Replacements in a minibinder against a DUF1826 domain-containing protein

The target was a bacterial DUF1826 domain-containing protein.

Target sequence: MSILHTHDLEGLQEFTTTQDQLALVERDPLKGAEEFFSKLMETPFSVIGQAFKESSLEDIKYILEDDIPTELQKDTFYASWIADIANLCETFCDILGNKSVGIQLGTKRGCRRYHVDNVPMRLLVTYAGKGTEWIHDDVADRQAFENGKPNESILKDPCAVQFISVWDVAIFRGGNKGLLHRTPNSALNGQSILLRLDHENYWEDTLTQSTTVYI

Starting binder sequence: MLILLQMLFQAIKKIKNGELTAENDDMKVHARRDGNNYYIEIYKDGEKFEFEIIESENSVEVKYGGKTKIFRTMLQALFFIHNLLKDFLQ

A model of the two together, with the target as the first chain:
């Protein structure tokens, strides 16, 4: 089990050639981030979409324009935020060898239980609030996890819990050897903003799984 | 919520020239296809929403309420419809 630490987004490409479970880039928030997101989080939002490498800036603008209050879109920070998201989409396209990525962004969060992802890789950035909680394999009872036990039975050492810091870029490897992670309680109920990127076929795969459709 | 998006995606993927209805307990999607033109009606809680989708070689056009938006793929167009309506449908 290992963590790949890189100094910049370009270094994340190495993740494709190693057996590391998590890749991290530590980043300071852009100037003005805290004030901007405190205003944005006053109103819950959640968007989904697809962003192409060749048109990522335009795609992200389209995905968000109807959900972000007009006055916040006029803030100069908004353009910087859109550019950061677009850059991350382009970066993840390069890492995956994909032309596009599936995107989820907003105040809604995912699973509170420790889990591994069912995709090969997933990119996460917490722009505001508490970041994704994760634990090393050394402090995880994988047998308890595989048997569906509660979080407190899975976590061997409560003091060893780790969190992805705000604005850090995290790529989690999925599958049977994936690193256990979850949404911490303090990130729920609109108390955080999470960007999640998935491979280009993620949405099509998800949307074909099950539904009640009568023809 | 992804239910509307799933219904739209399934309907668009399965429809041939003619008509198709996809429904569950809460809403109905009626689609008509004529070549590369799709005419979509979404019914929920007594409300009806209408969209026209025109598929071309390299783009997909969505017409709604006298407005037009252009996308690279059908999936992006369906995301747009989903994101647009989620506030009206909760």
């Amino acid at each position: 089990m290992s963590i790949l630490h890189t100094h910049d987004l370009e270094g994340l490409q190495e993740f494709t050639t190693t057996q590391d479970q998590l890749a991290l880039v530590e980043r300071d928030p852009l100037k003005g981030a805290e004030e901007f997101f405190s205003k944005l989080m006053e109103t819950p939002f959640s968007v989904i979409g697809q962003a192409f490498k060749e048109s990522s800036l335009e795609d992200i603008k389209y995905i968000l324009e109807d959900d972000i209050p007009t006055e916040l879109q006029k803030d100069t920070f908004y353009a910087s935020w859109i550019a950061d998201i677009a850059n991350l989409c382009e970066t993840f396209c390069d890492i995956l060898g994909n032309k596009s990525v599936g995107i989820q962004l907003g105040t809604k969060r995912g699973c509170r239980r420790y889990h591994v992802d069912n995709v090969p890789m997933r990119l996460l950035v917490t722009y505001a609030g508490k970041g994704t909680e994760w634990i090393h394999d050394d402090v995880a009872d994988r047998q308890a996890f595989e048997n569906g036990k509660p979080n407190e039975s899975i976590l061997k050492d409560p003091c060893a819990v780790q969190f992805i810091s705000v604005w850090d870029v995290a790529i989690f490897r999925g599958g049977n050897k994936g690193l256990l992670h979850r949404t911490p309680n303090s990130a729920l109920n609109g108390q955080s903003i999470l960007l999640r990127l998935d491979h280009e076929n993620y949405w099509e795969d998800t949307l074909t799984q099950s539904t009640t459709v009568y023809i | 919520m992804l239910i509307l998006l799933q219904m739209l995606f399934q309907a668009i993927k399965k429809i041939k020239n003619g008509e198709l209805t996809a429904e569950n307990d809460d809403m109905k999607v009626h689609a008509r296809r004529d070549g590369n033109n799709y005419y979509i009606e979404i019914y929920k809680d007594g409300e009806k929403f209408e969209f026209e989708i025109i598929e071309s070689e390299n783009s997909v056009e969505v017409k709604y309420g006298g407005k037009t938006k252009i996308f690279r793929t059908m999936l992006q167009a369906l995301f747009f419809i989903h994101n647009l309506l989620k506030d009206f449908l909760q």

All structures and outcomes here were predicted by computation, not measured in an assay.

The first design changed binder Asn58, a loop residue with no lasting target contact, to Asp. Relative to the starting sequence, predicted affinity was neither raised nor lowered. Asp58 also stayed clear of the target, which probably explained why its charge mattered little.

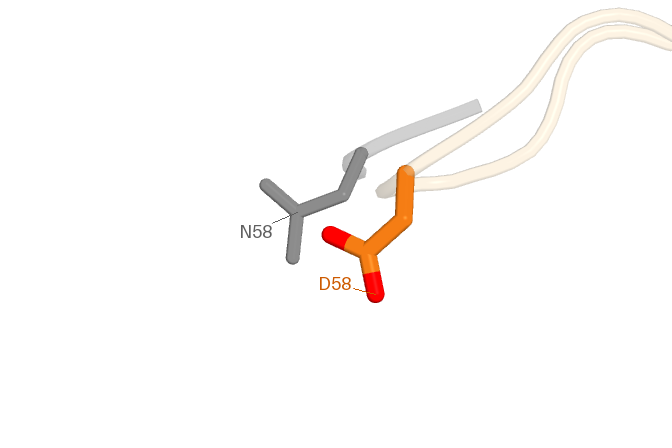
Asn58 to Asp, with the old side chain gray and the new one orange; target residues, otherwise blue, are too distant to appear. Here and below, any dashes link polar atoms that lie close in one sampled model; a bond that most other predictions lack is treated as absent in the text.

Ala22 to Val enlarged a residue in the binder's first strand that grazed target Val213 and Tyr214. It made no appreciable difference to predicted binding. Val22 rested against Val213, apparently too small a gain to matter, and was not kept.

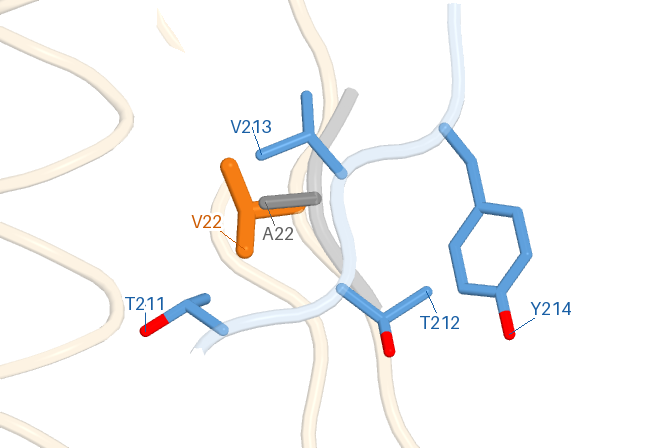
Ala22 to Val, beside target residues Thr211 through Tyr214.

Gln10 to Glu altered a residue in the binder's first helix that hydrogen-bonded to the backbone of target Leu207. The prediction suggested unchanged affinity, and Gln10 stayed. Glutamate, which lacks the amide donor, only brushed target Leu207 and Thr208, so that bond seemed dispensable.

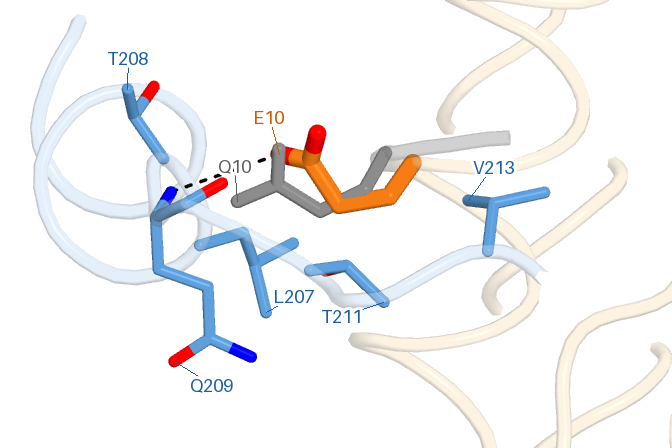
Gln10 to Glu, near target Leu207, Thr208 and Gln209.

Gln6 to Ala shortened a binder side chain that lightly touched target Leu207, Ser210 and Thr211. Modelled binding remained as it was. Ala6 still skimmed the first two, and binder Thr21 met target Ile215. The glutamine had probably contributed little, but alanine was not adopted.

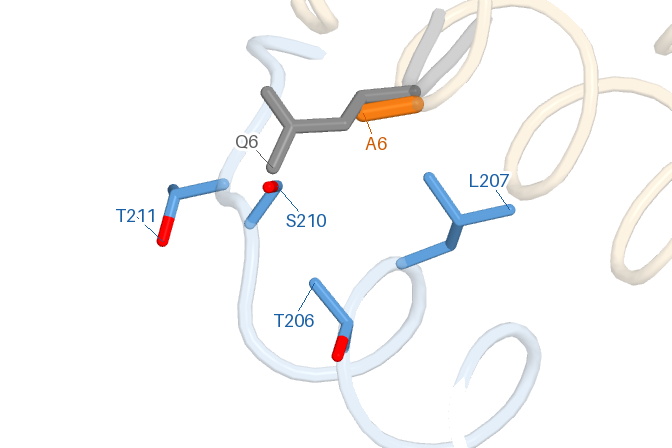
Gln6 to Ala, with target Thr206, Leu207, Ser210 and Thr211.

The next design combined Ala22 to Lys, Asn24 to Tyr and Phe79 to Asp. Binder Ala22 and Asn24 had grazed the target between Thr212 and Tyr214, while Phe79, in the second helix, lay against target Ile48, Gly49, Gln50 and Trp203. By the model's reckoning, this variant was a far weaker binder, and it was discarded. Lys22 made no stable contact, Tyr24 brushed target Tyr214, and Asp79 scarcely reached target Ile48 and Tyr62. The binder shifted, losing the salt bridge from its Lys69 to target Glu65. Placing a charge on a largely hydrophobic patch was the likeliest cause, although that replacement was not tested alone.

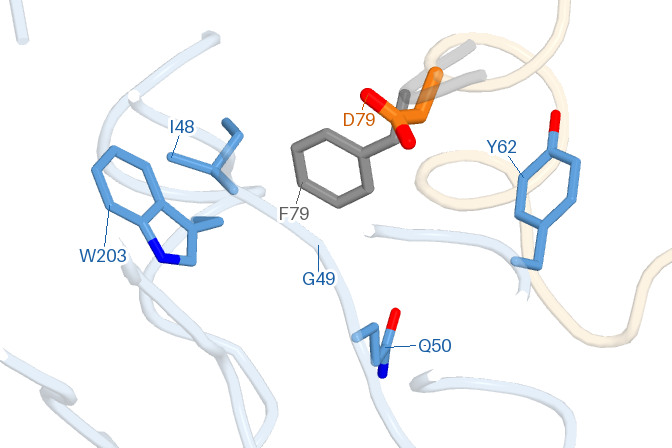
Phe79 to Asp, with target Ile48, Gly49, Gln50, Tyr62 and Trp203.

Binder Thr21, in marginal contact with target Tyr214 and Ile215, was then changed to Phe. Computed affinity neither rose nor fell, and threonine was retained. The ring touched the same residues just as lightly, suggesting that it found no pocket.

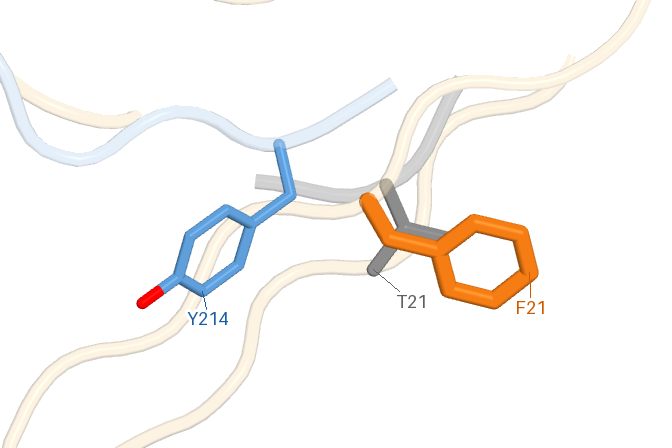
Thr21 to Phe, beside target Tyr214.

Met1 to Glu and Gln6 to Ile came together. Binder Met1 had grazed target Lys108, and Gln6 had skimmed target Leu207, Ser210 and Thr211. The pair was predicted to improve binding, and this design became the parent sequence for further replacements. Glu1 formed a salt bridge with Lys108, and Ile6 settled against Ser210. Charge pairing, closer packing or both could have been responsible.

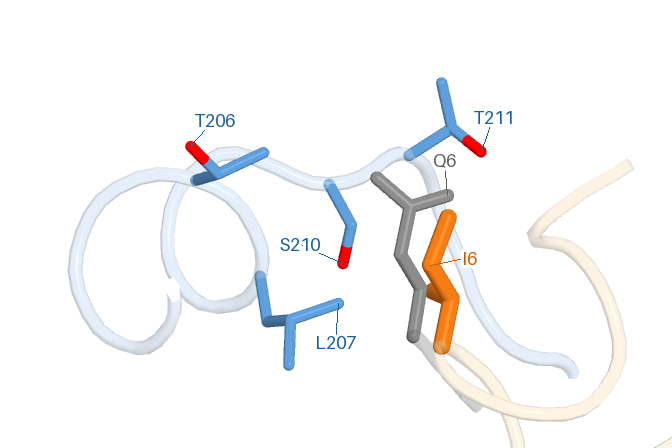
Gln6 to Ile, with target Thr206, Leu207, Ser210 and Thr211.

Thr73 to Ser removed a methyl group from a binder loop residue resting on target Phe52. The prediction pointed to an affinity gain, and Ser73 entered the parent sequence. It kept the Phe52 contact and added a hydrogen bond to target Gln50, while binder Arg72 and Gln76 gained packing against target Ser55 and Gln50, respectively. The smaller side chain may have let this region sit more snugly.

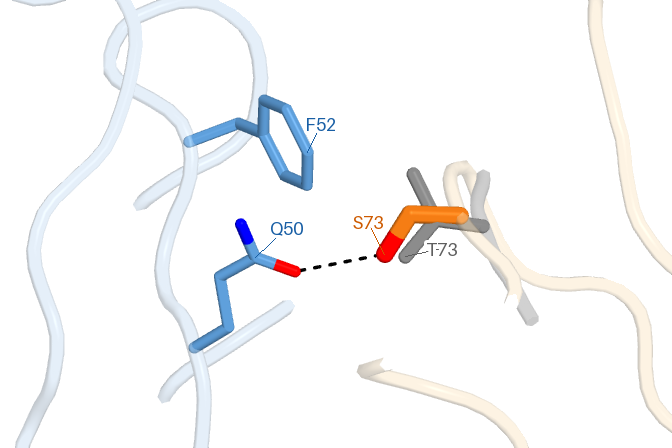
Thr73 to Ser, with target Gln50 and Phe52.

Glu1 to Gly, Ala31 to Val and Phe80 to Lys followed. In the binder, Glu1 had paired with target Lys108, Ala31 had no lasting target contact, and Phe80 leaned on target Tyr62. Together the replacements strengthened modelled binding, and all were carried forward. Neither Gly1 nor Val31 engaged the target, so the Lys108 bridge appeared unnecessary. Lys80 hydrogen-bonded to the Tyr62 backbone and formed a salt bridge with target Asp66, while binder Asn83 and Leu84 settled against target Val47 and Asp66. Lysine plausibly suited this acidic helix better than phenylalanine, though its share could not be separated.

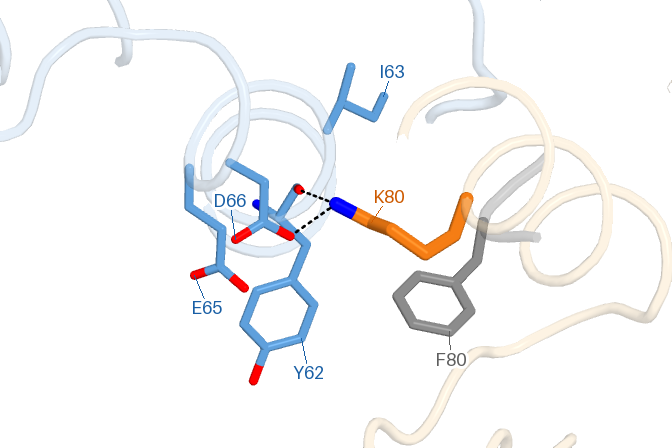
Phe80 to Lys, with target Tyr62, Ile63, Glu65 and Asp66.

Leu75 to Asp was paired with Phe88 to Lys. Binder Leu75 had brushed target Gln50, Trp203 and Leu207, whereas Phe88 made no stable contact. The model rated this variant about as good a binder as the parent sequence, which was retained. Asp75 lay near the like charge of target Glu204, a cost perhaps offset by new contacts from binder Leu5 and Gln10 to target Ile48 and Thr208.

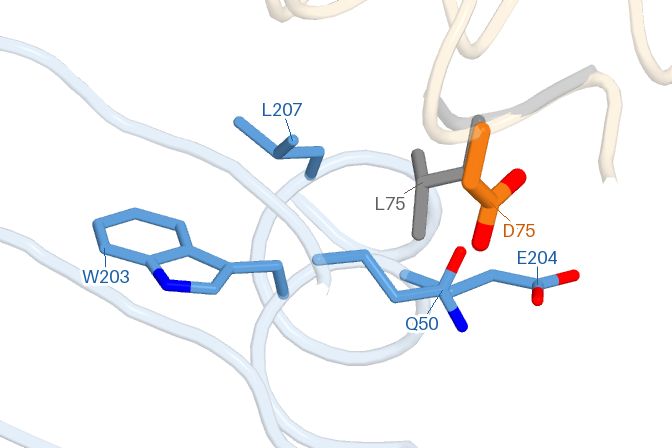
Leu75 to Asp, with target Gln50, Trp203, Glu204 and Leu207.

Another design joined Ala11 to Gly, Leu75 to Phe and Phe79 to His. Binder Ala11 had grazed target Ile215, and Leu75 bordered the target patch around Ile48 and Trp203 that Phe79 covered. Relative to the parent sequence, predicted affinity was greatly lowered, and the design was dropped. Phe75 took over that patch, while His79 hydrogen-bonded to the Ile48 backbone and touched target Ile63. The binder shifted, and its Leu2, Leu20 and Glu23 lost their contacts with target Trp203, Ile215 and Tyr214, respectively. Rearranging the rings may have unseated it, but glycine could also have destabilized the first helix.

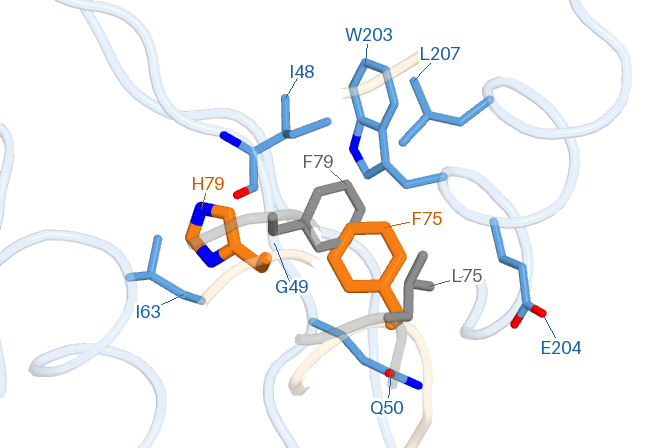
Leu75 to Phe and Phe79 to His, with target residues including Ile48, Gln50, Ile63 and Trp203.

Leu2 to Ile, Gln76 to Asn and Lys80 to Asn were made together. Binder Leu2 had rested on target Trp203, and Lys80 had engaged target Tyr62 and Asp66. Binder Gln76 had lain against target Gln50 and Phe52, hydrogen-bonding to the Gln50 backbone and target Asp59. The combination was predicted to impair binding severely and was rejected. Ile2 and Asn80 made only glancing contacts, Asn76 held Gln50 alone, and binder Ser73 lost both its partners. Shorter reach at several positions probably added up, but no single replacement could be blamed.

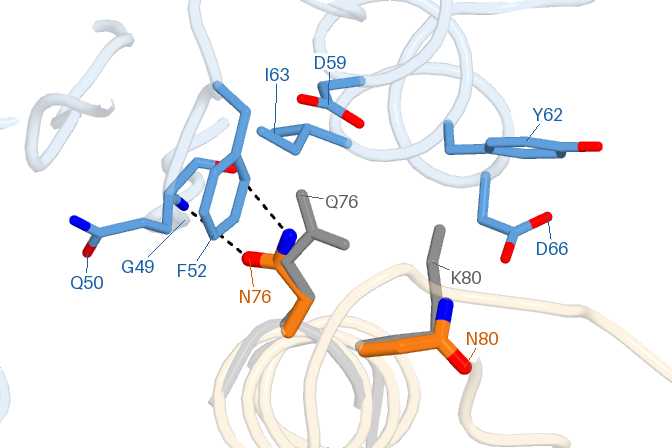
Gln76 to Asn and Lys80 to Asn, with target residues including Gln50, Phe52, Asp59, Tyr62 and Asp66.

Lys13 to His accompanied Ala22 to Gly. Binder Lys13 had skimmed target Thr208, and Ala22 by now lay against target Ile215. The prediction indicated little change in affinity, and neither replacement was kept. His13 brushed target Glu204, and Gly22 brushed target Tyr214 and Ile215. Binder Gln10 and Glu23 lost hydrogen bonds to the target backbone, perhaps balanced by new packing of the first helix against Tyr214.

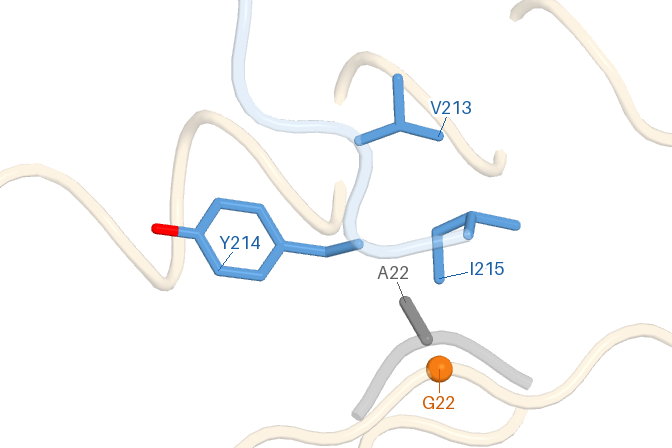
Ala22 to Gly in the paired design, with target Val213, Tyr214 and Ile215.

Ala22 to Gly was also made alone, removing the binder methyl group beside target Ile215. It left computed binding essentially as it was, and the parent sequence stood. Gly22 only grazed Ile215, implying that this packing contributed little.

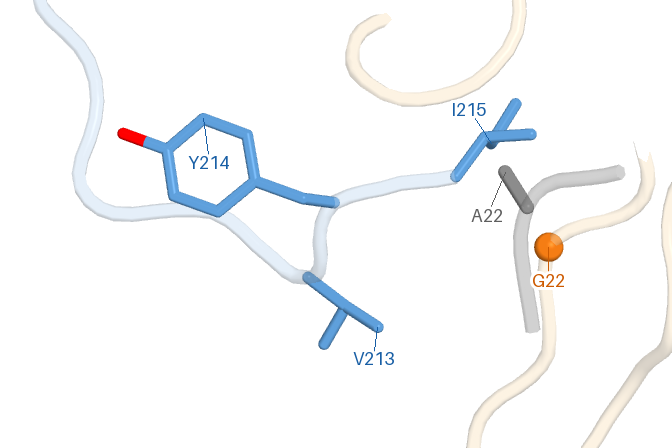
Ala22 to Gly alone, with target Val213, Tyr214 and Ile215.

Asn24 to Lys was combined with Lys80 to Tyr. Binder Asn24 had no lasting target contact, while Lys80 bonded to target Tyr62 and Asp66. By the model's estimate, the variant bound about as well as the parent sequence, which it did not replace. Lys24 stayed clear of the target, and Tyr80 merely brushed Asp66. The salt bridge therefore seemed inessential, and the contacts did not explain why its loss was tolerated.

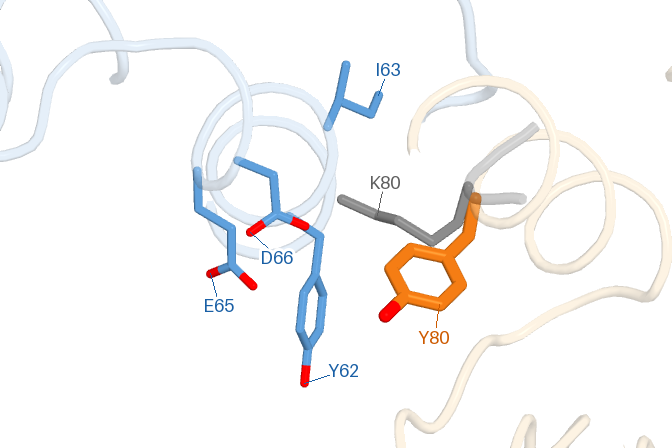
Lys80 to Tyr, with target Tyr62, Ile63, Glu65 and Asp66.

The best design overall was the ninth, predicted to bind far better than the start, with a confidently modelled interface. Its net replacements were Met1 to Gly, Gln6 to Ile, Ala31 to Val, Thr73 to Ser and Phe80 to Lys.

Final binder sequence: GLILLIMLFQAIKKIKNGELTAENDDMKVHVRRDGNNYYIEIYKDGEKFEFEIIESENSVEVKYGGKTKIFRSMLQALFKIHNLLKDFLQ

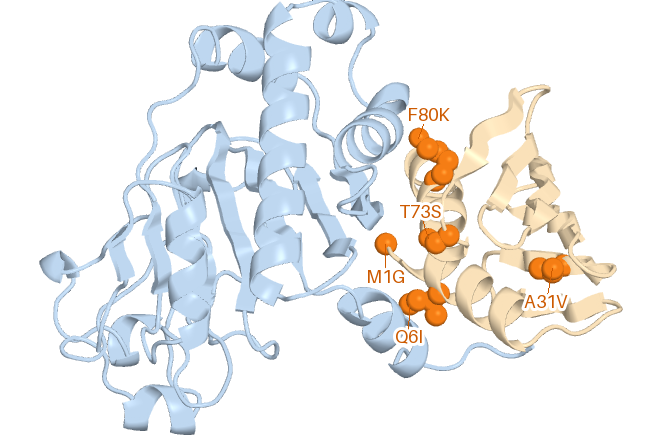
The final complex, with the target pale blue, the binder pale orange and side chains that differ from the start as orange spheres.

The predictions favored a binder that covered the target's hydrophobic surface with nonpolar side chains: Phe79 on target Ile48 and Trp203, Leu2 on Trp203, and Leu5, Ile6 and Phe9 around target Leu207. Beside target Gln50 and Phe52, they favored a small hydroxyl residue at binder position 73, the only gain traced to a single replacement, and probably a glutamine at 76 long enough to reach target Asp59. Binder lysines at 69, 80 and 86 complemented target Glu65, Asp66 and Asp67, although tyrosine was tolerated at 80. Single replacements at binder positions 10, 21, 22 and 58 offered no predicted gain. The changes to avoid, each seen only in combination, were a polar or charged residue in place of Phe79 and reduced reach at positions 2, 76 and 80.